Substitutions in a nanobody against a Campylobacter WG repeat protein

Target, a WG repeat-containing protein from an unclassified Campylobacter: MGLIAFKENRKIGFKNEKGDIVISCKYDEIWDNNKESMIKVMANNKFGFVDKKNEFSIPCQYDDVGIFSCDMVSVCKNQKWGVIDKKGKKIVDFIYDFIEYFSEDLAPVCINDKWHYINKSGKEVIKHDFDFAGHFNNGIAEVKKDGKKYFIDKNGLVVNHV

Starting nanobody, numbered sequentially: QVQLQESGGGLVQAGGSLRLSCAASGTISSFHSMGWYRQAPGKERELVAGIGSRGRTNYADSVKGRFTISRDNAKNTVYLQMNSLKPEDTAVYYCAVSWSFFPLSESEYDYWGQGTQVTVSS

Co-folded model of the target and the binder:
Amino acid sequence: MGLIAFKENRKIGFKNEKGDIVISCKYDEIWDNNKESMIKVMANNKFGFVDKKNEFSIPCQYDDVGIFSCDMVSVCKNQKWGVIDKKGKKIVDFIYDFIEYFSEDLAPVCINDKWHYINKSGKEVIKHDFDFAGHFNNGIAEVKKDGKKYFIDKNGLVVNHV
Amino acid sequence: QVQLQESGGGLVQAGGSLRLSCAASGTISSFHSMGWYRQAPGKERELVAGIGSRGRTNYADSVKGRFTISRDNAKNTVYLQMNSLKPEDTAVYYCAVSWSFFPLSESEYDYWGQGTQVTVSS
């Protein structure tokens, strides 16, 4: 059983499959791809989320948002990025210039033009500063430091990769 | 699911212009970055231009000053305006979109179009 979007008075709300209104019409836009439980929503140029599966909403309060991955999403207030979970609980305070999405339980983060990684608890891991940090895929990430691109594992060790 | 479709390719005389379009099914406003890549016969695919969600652009040195990337989130479309075309610009052009703010390489792009041929005659 899931939520179904409906529109009244140029606002969007959500009903259950029985036709009961679960979320009154209050959103200006939604981004529902029908394959994800977490739907990005916007009201008054602020972003939030609706969880169709659990009939839960994260209030529209963020200036910008990332995508949910590994049950985490980056969110922006006043040009700084933090992290919340699926219930809207703040995991990482709004201190980063950028937070990339989580992949394999790690996310690249940027502050003062330097990149490193955080885990899903918000702890900084891989004790190196990079010029750019890529996403982990199959245990390996591409990084750039001092003008050179190379690959690291999740422990930050340089690995040979094609 | 996101699908990308390029259009606007074709044959053009050197010094001429083309505008490529890339229409997305679904909304491209969910992606942080978009880009155009190209691949000439026998060569590796290379970045041509990238654009972020807030409009910051980057270009390959070979096209800087001649090509302009732009995006229109309301139309779910990204564009490449190509001016002062040269025979060296002949290639298949691919659009791509990324969840990353700063895709370091083509491996950081999540969805790709099928490509559109651009041929520049001398």

All structures and binding outcomes here are computed, not measured.

1. Problem: The binder's S53 and R54, in CDR2, have no steady hold on the target. Can S53P+R54K out-bind the starting design, our reference? Solution: No, it is predicted to tie. P53 rests against target F98 and K54 stays free, but the added contact brings no evident gain.

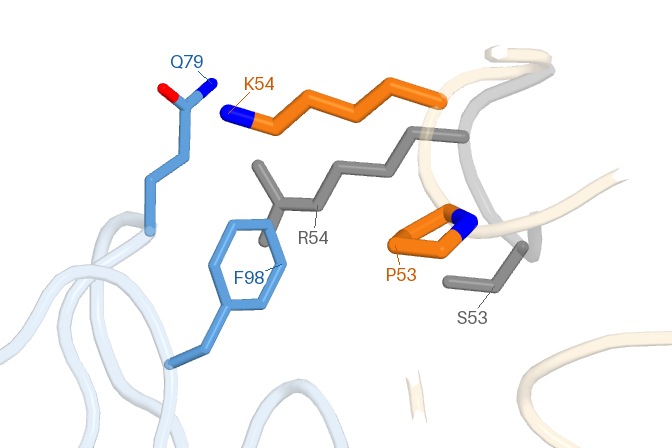
S53P+R54K near target Q79 and F98, with the old binder overlaid on the new pose; old side chains are gray, new ones orange and target residues blue. Each close-up shows one of several predicted models, with close polar atoms joined by dashes; the text counts only contacts that most of the models share.

2. Problem: In CDR3, W99 lies against target I67 and Y101, while F102 meets target F98, W115 and F132. With W99Y+F102N, should we expect improvement? Solution: No, expect no meaningful change. Y99 keeps the same partners. N102 retains only target W115 from the aromatic cluster, but its added hydrogen bond to target E100 may compensate.

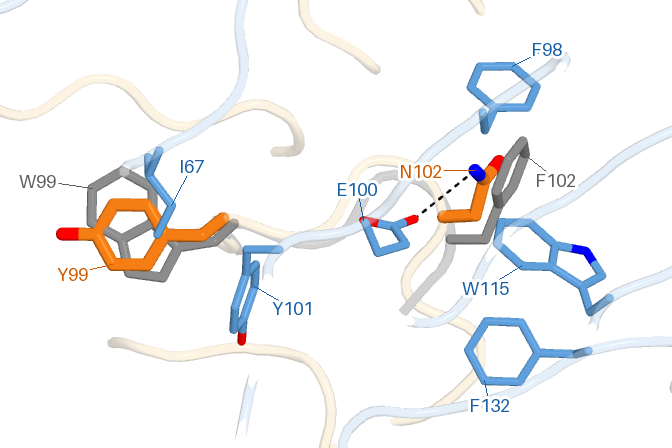
W99Y+F102N among target I67, F98, E100, Y101, W115 and F132.

3. Problem: S29 in CDR1 grazes target W31 and K40, and S100 in CDR3 hydrogen-bonds to target H135. Does S29V+S100Y cost us anything? Solution: Yes, predicted binding falls sharply, and the binder cannot be placed reliably. Tyrosine may be too bulky for the serine's site, though either substitution could be responsible.

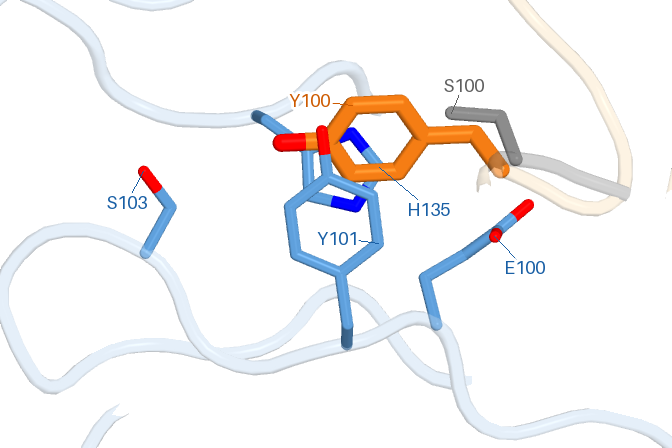
S100Y near target E100, Y101 and H135, overlaid on the reference pose.

4. Problem: T27 in CDR1 brushes target W31. Can T27N out-bind the reference? Solution: No, the prediction is a tie. N27 brushes target D32 instead, apparently trading one marginal contact for another.

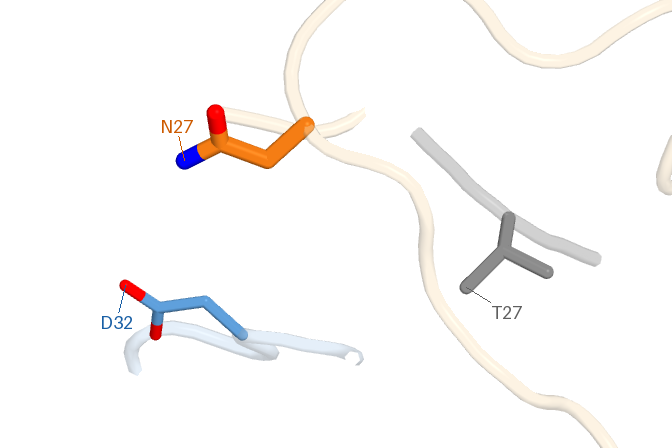
T27N beside target D32, with the old binder overlaid on the new pose.

5. Problem: F101 in CDR3 nestles against target W81, F98 and E100, and its backbone hydrogen-bonds to that glutamate. Should we expect F101K to help? Solution: No, expect a steep decline, with no dependable pose. Lysine might seem suited to the nearby acid, but the site probably needs a flat, nonpolar ring against its aromatics.

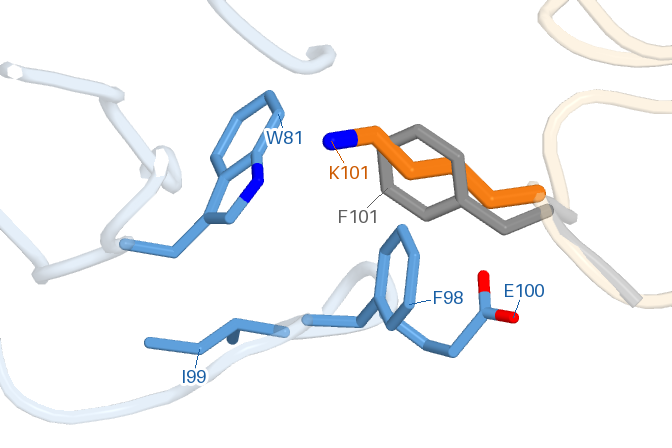
F101K near target W81, F98 and E100, overlaid on the reference pose.

6. Problem: R54 has no steady partner, while S105 in CDR3 hydrogen-bonds to target E142. Does R54F+S105D cost us binding? Solution: Yes, the predicted loss is large and the pose uncertain. Aspartate could be repelled by target E142, although the phenylalanine may also do harm.

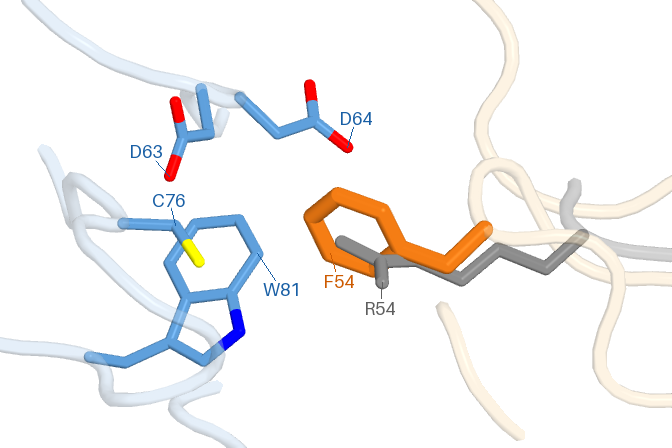
R54F with target D63, D64, C76 and W81.

7. Problem: H32 in CDR1 only skims target V65 and G66. Can H32K out-bind the reference? Solution: Yes, it is predicted to, and it becomes the reference. K32 forms a salt bridge with target D64 and a hydrogen bond to the backbone of target V65. Lysine's reach and dependable positive charge likely suit this acidic spot.

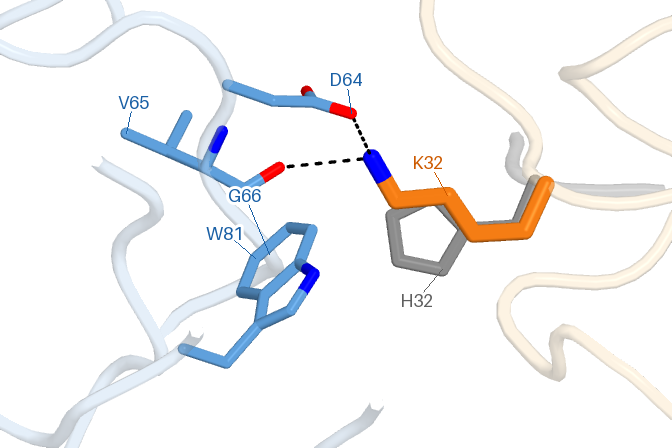
H32K with target D64, V65, G66 and W81.

8. Problem: T27 still brushes target W31, and F101 sits against target W81, F98 and E100. With T27V+F101K, should we expect improvement? Solution: No, expect a large decline. No trustworthy pose emerges. F101K did this alone in step 5, so we learn little about valine.

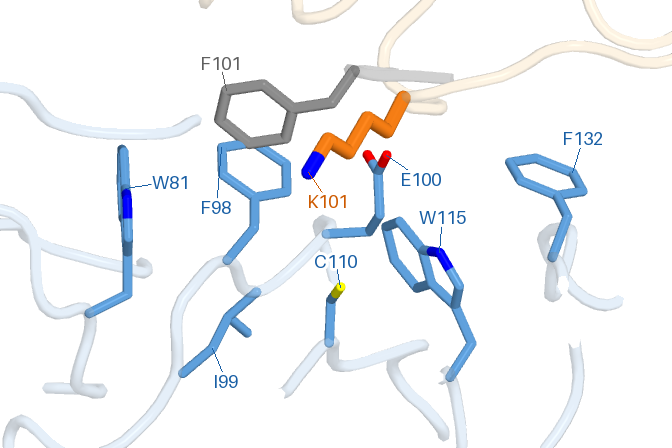
F101K with target W81, F98, E100, W115 and F132.

9. Problem: W99 covers target I67 and Y101, and F101 adjoins target W81, F98 and E100. Does W99Y+F101D cost us anything? Solution: Yes, much of the predicted binding goes, along with any settled pose. W99Y was tolerated in step 2's pair, so suspicion falls on D101, which removes a ring and brings an acid toward target E100.

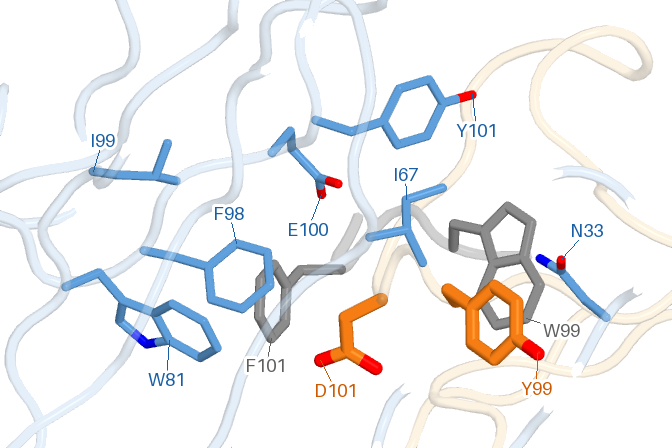
W99Y+F101D with target I67, W81, F98, E100 and Y101.

10. Problem: S29 grazes target W31, and S100 hydrogen-bonds to target H135. Can S29E+S100N out-bind the reference? Solution: No, it is predicted to fall short. E29 makes only glancing contacts. N100 keeps the bond and presses against target E100, Y101 and H135, but binder E108 loses a hydrogen bond to target H135. The larger side chain may disturb its neighbour, though its effect is not isolated.

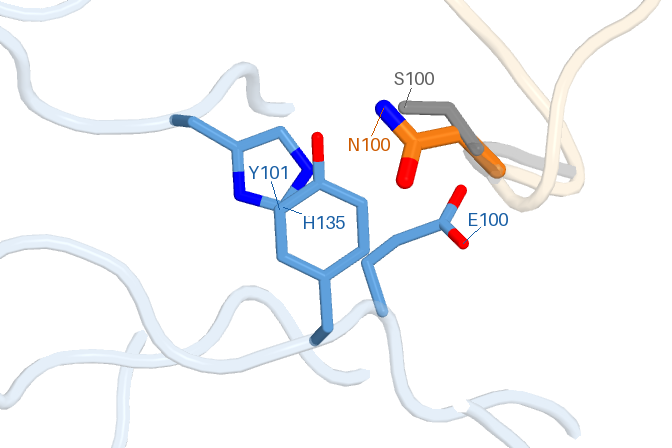
S100N with target E100, Y101 and H135.

11. Problem: R54 now grazes target Q79, while F101 leans on target W81, F98 and E100. Should we expect R54S+F101A to improve the binder? Solution: No, expect a severe decline and no reliable placement. Alanine adds no charge, so losing the ring may be damaging in itself, although R54S could contribute.

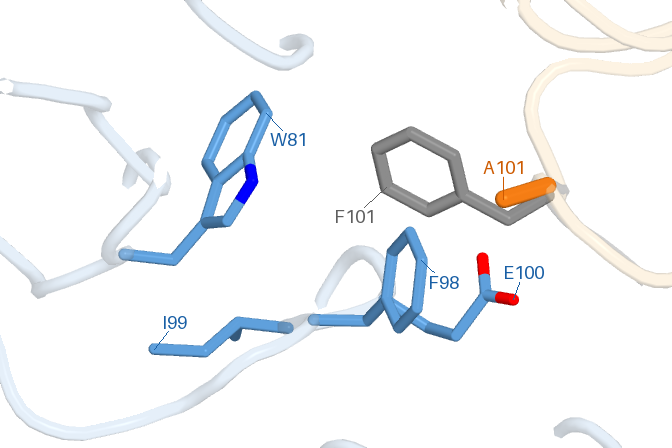
F101A near target W81, F98 and E100, overlaid on the reference pose.

12. Problem: F102 meets target F98, W115 and F132, while S107 in CDR3 has no steady contact. Does F102A+S107F cost us binding? Solution: Yes, the predicted cost is heavy and the pose unresolved. Alanine gives up the ring without the side-chain hydrogen bonding that asparagine offered, but new bulk at 107 could also be responsible.

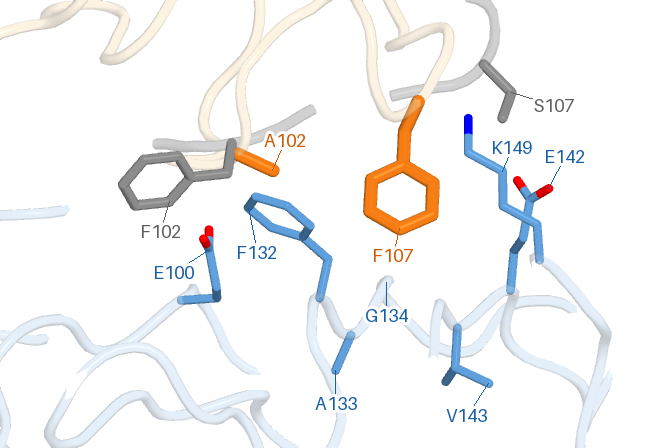
F102A+S107F with target E100, F132, E142, V143 and K149.

13. Problem: T27 brushes target W31, and E108 in CDR3 hydrogen-bonds to target H135. Can T27N+E108Y out-bind the reference? Solution: Yes, it is predicted to, and both substitutions carry forward. Y108 lies across target G134, H135 and E142, hydrogen-bonding to the backbone of the latter two. N27 settles against target W31, and binder S100 gains a bond to target E100. T27N alone tied earlier, so tyrosine is the likelier contributor, adding surface and removing an acid near target E142.

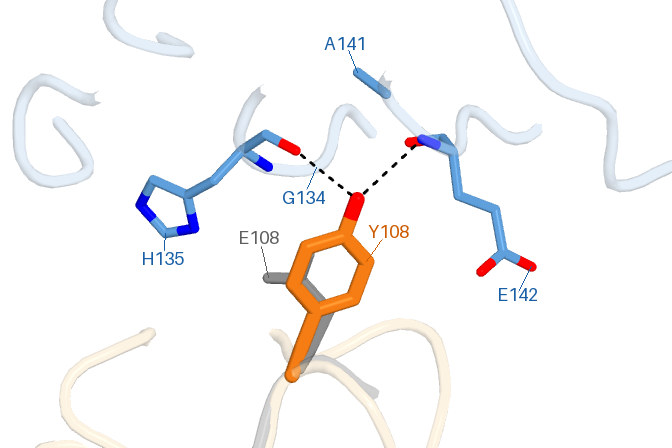
E108Y with target G134, H135, A141 and E142.

14. Problem: F102 contacts target F98, W115 and F132, and Y108 covers target G134, H135 and E142. With F102M+Y108E, should we expect improvement? Solution: No, expect a large decline. M102 loses target F98, and E108 holds only target H135. A new backbone bond from binder S29 to target K40 apparently cannot offset the loss of both rings.

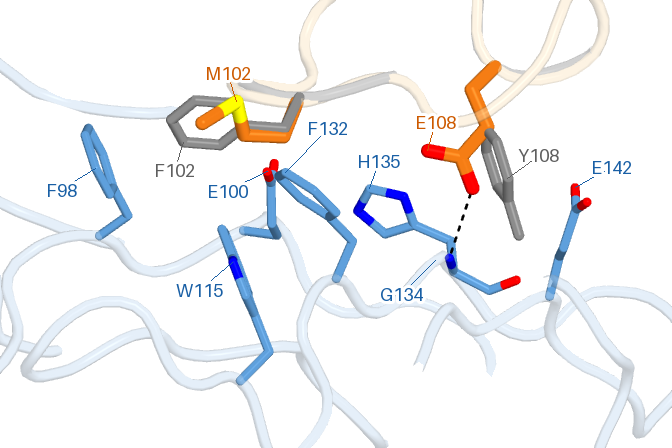
F102M+Y108E with target F98, W115, F132, H135 and E142.

15. Problem: L104 in CDR3 fits against target F132, A133, E142 and V143, its backbone bonded to target K149. Y108 lies over target G134, H135 and E142. Does L104R+Y108A cost us anything? Solution: Yes, predicted binding drops steeply. R104 keeps only target F132, and A108 has no steady partner. Binder S29, F102 and S105 also lose contacts, suggesting that the pair loosens the wider interface.

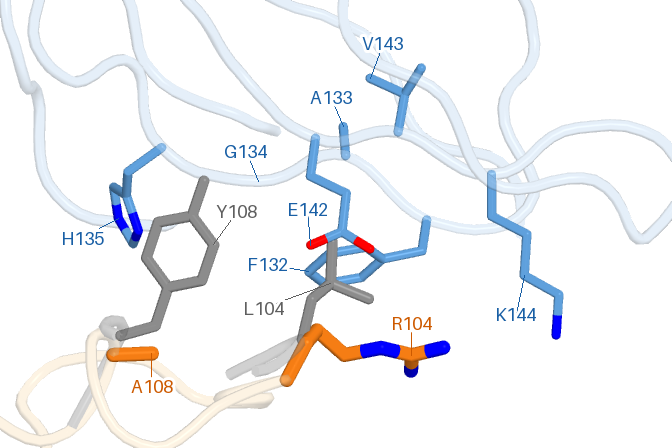
L104R+Y108A with target F132, A133, H135, E142 and V143.

16. Problem: S100 hydrogen-bonds to target E100, and F101 rests on target W81, F98 and E100. Can S100A+F101D out-bind the reference? Solution: No, it is predicted to fall far short, with no credible pose. Every replacement of F101 has ended this way, so we cannot judge the alanine separately.

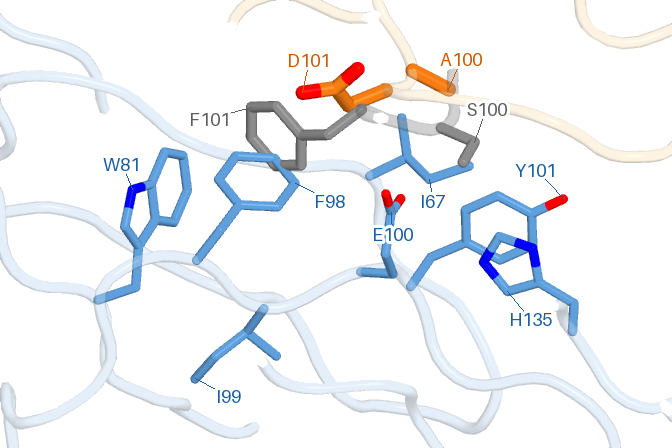
S100A+F101D with target W81, F98, E100, Y101 and H135.

17. Problem: S100 and S105 hydrogen-bond to target E100 and E142, respectively. Should we expect S100G+S105N to help? Solution: No, expect a sharp decline and an uncertain pose. Small hydroxyl side chains may fit these acids especially well, and glycine may slacken the loop, but neither effect is isolated.

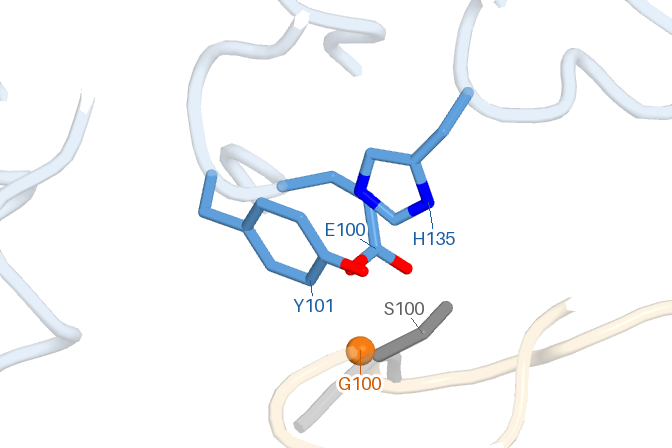
S100G with target E100, Y101 and H135.

18. Problem: I28 in CDR1 skims target W31, and S53 has no steady contact. Does I28N+S53G cost us anything? Solution: No, it gains predicted binding and becomes the reference. N28 has no steady partner and G53 only grazes target F98, so their own contacts do not explain the gain. The loops may settle differently: binder N27 reaches target N33, while binder S29 and R54 gain hydrogen bonds to target K40 and Q79. Binder F102 loses its backbone bond to target E100.

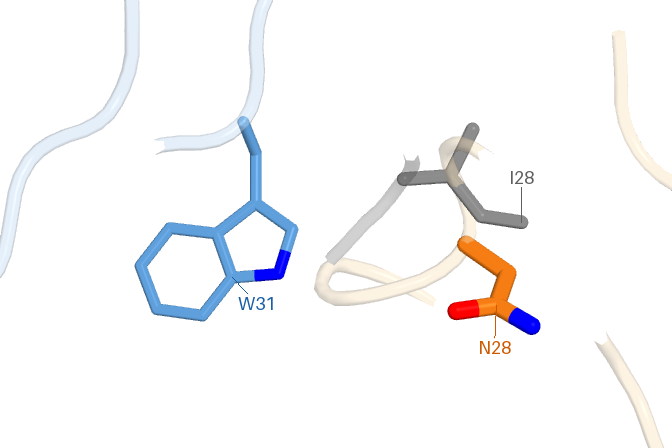
I28N near target W31.

The best design carries T27N+I28N+H32K+S53G+E108Y and is predicted to bind far better than the start, with a confidently modelled interface.

Final nanobody: QVQLQESGGGLVQAGGSLRLSCAASGNNSSFKSMGWYRQAPGKERELVAGIGGRGRTNYADSVKGRFTISRDNAKNTVYLQMNSLKPEDTAVYYCAVSWSFFPLSESYYDYWGQGTQVTVSS

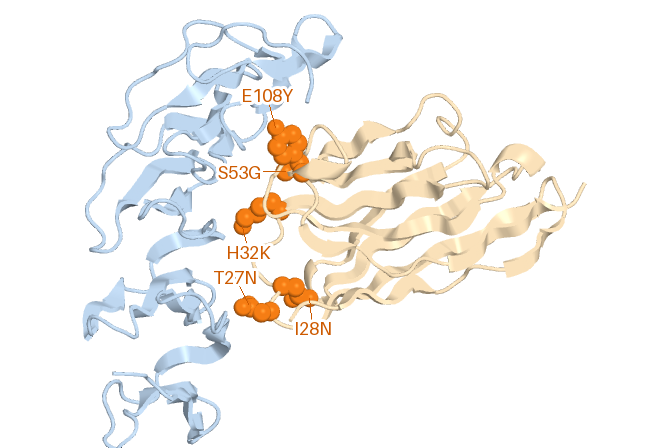
The final complex, with the target pale blue, the binder pale orange and side chains that differ from the start as orange spheres.

What does this target want? The predictions favor a CDR3 that lays nonpolar side chains on its exposed aromatics. The clearest case is binder F101, against target W81 and F98. Around it, they favor an aromatic at binder 99 for target I67 and Y101, leucine at 104 for target F132 and V143, and tyrosine at 108 across target G134, H135 and E142. Binder F102 suits target F98, W115 and F132, though asparagine is tolerated alongside W99Y.

The target's acids call for polar partners. The predictions favor lysine at binder 32 for target D64, and serines at 100 and 105 for target E100 and E142. In the final model, binder R54 and R56 also form salt bridges with target D97 and D113, while binder N27 and S29 engage target W31. N28 and G53 are favored as a pair, perhaps for loop shape.

Above all, the predictions argue against removing the ring at binder 101. On the weaker evidence of paired substitutions, they also discourage replacing either CDR3 serine at 100 or 105, shrinking 102 to alanine, putting arginine at 104 or giving up the tyrosine at 108.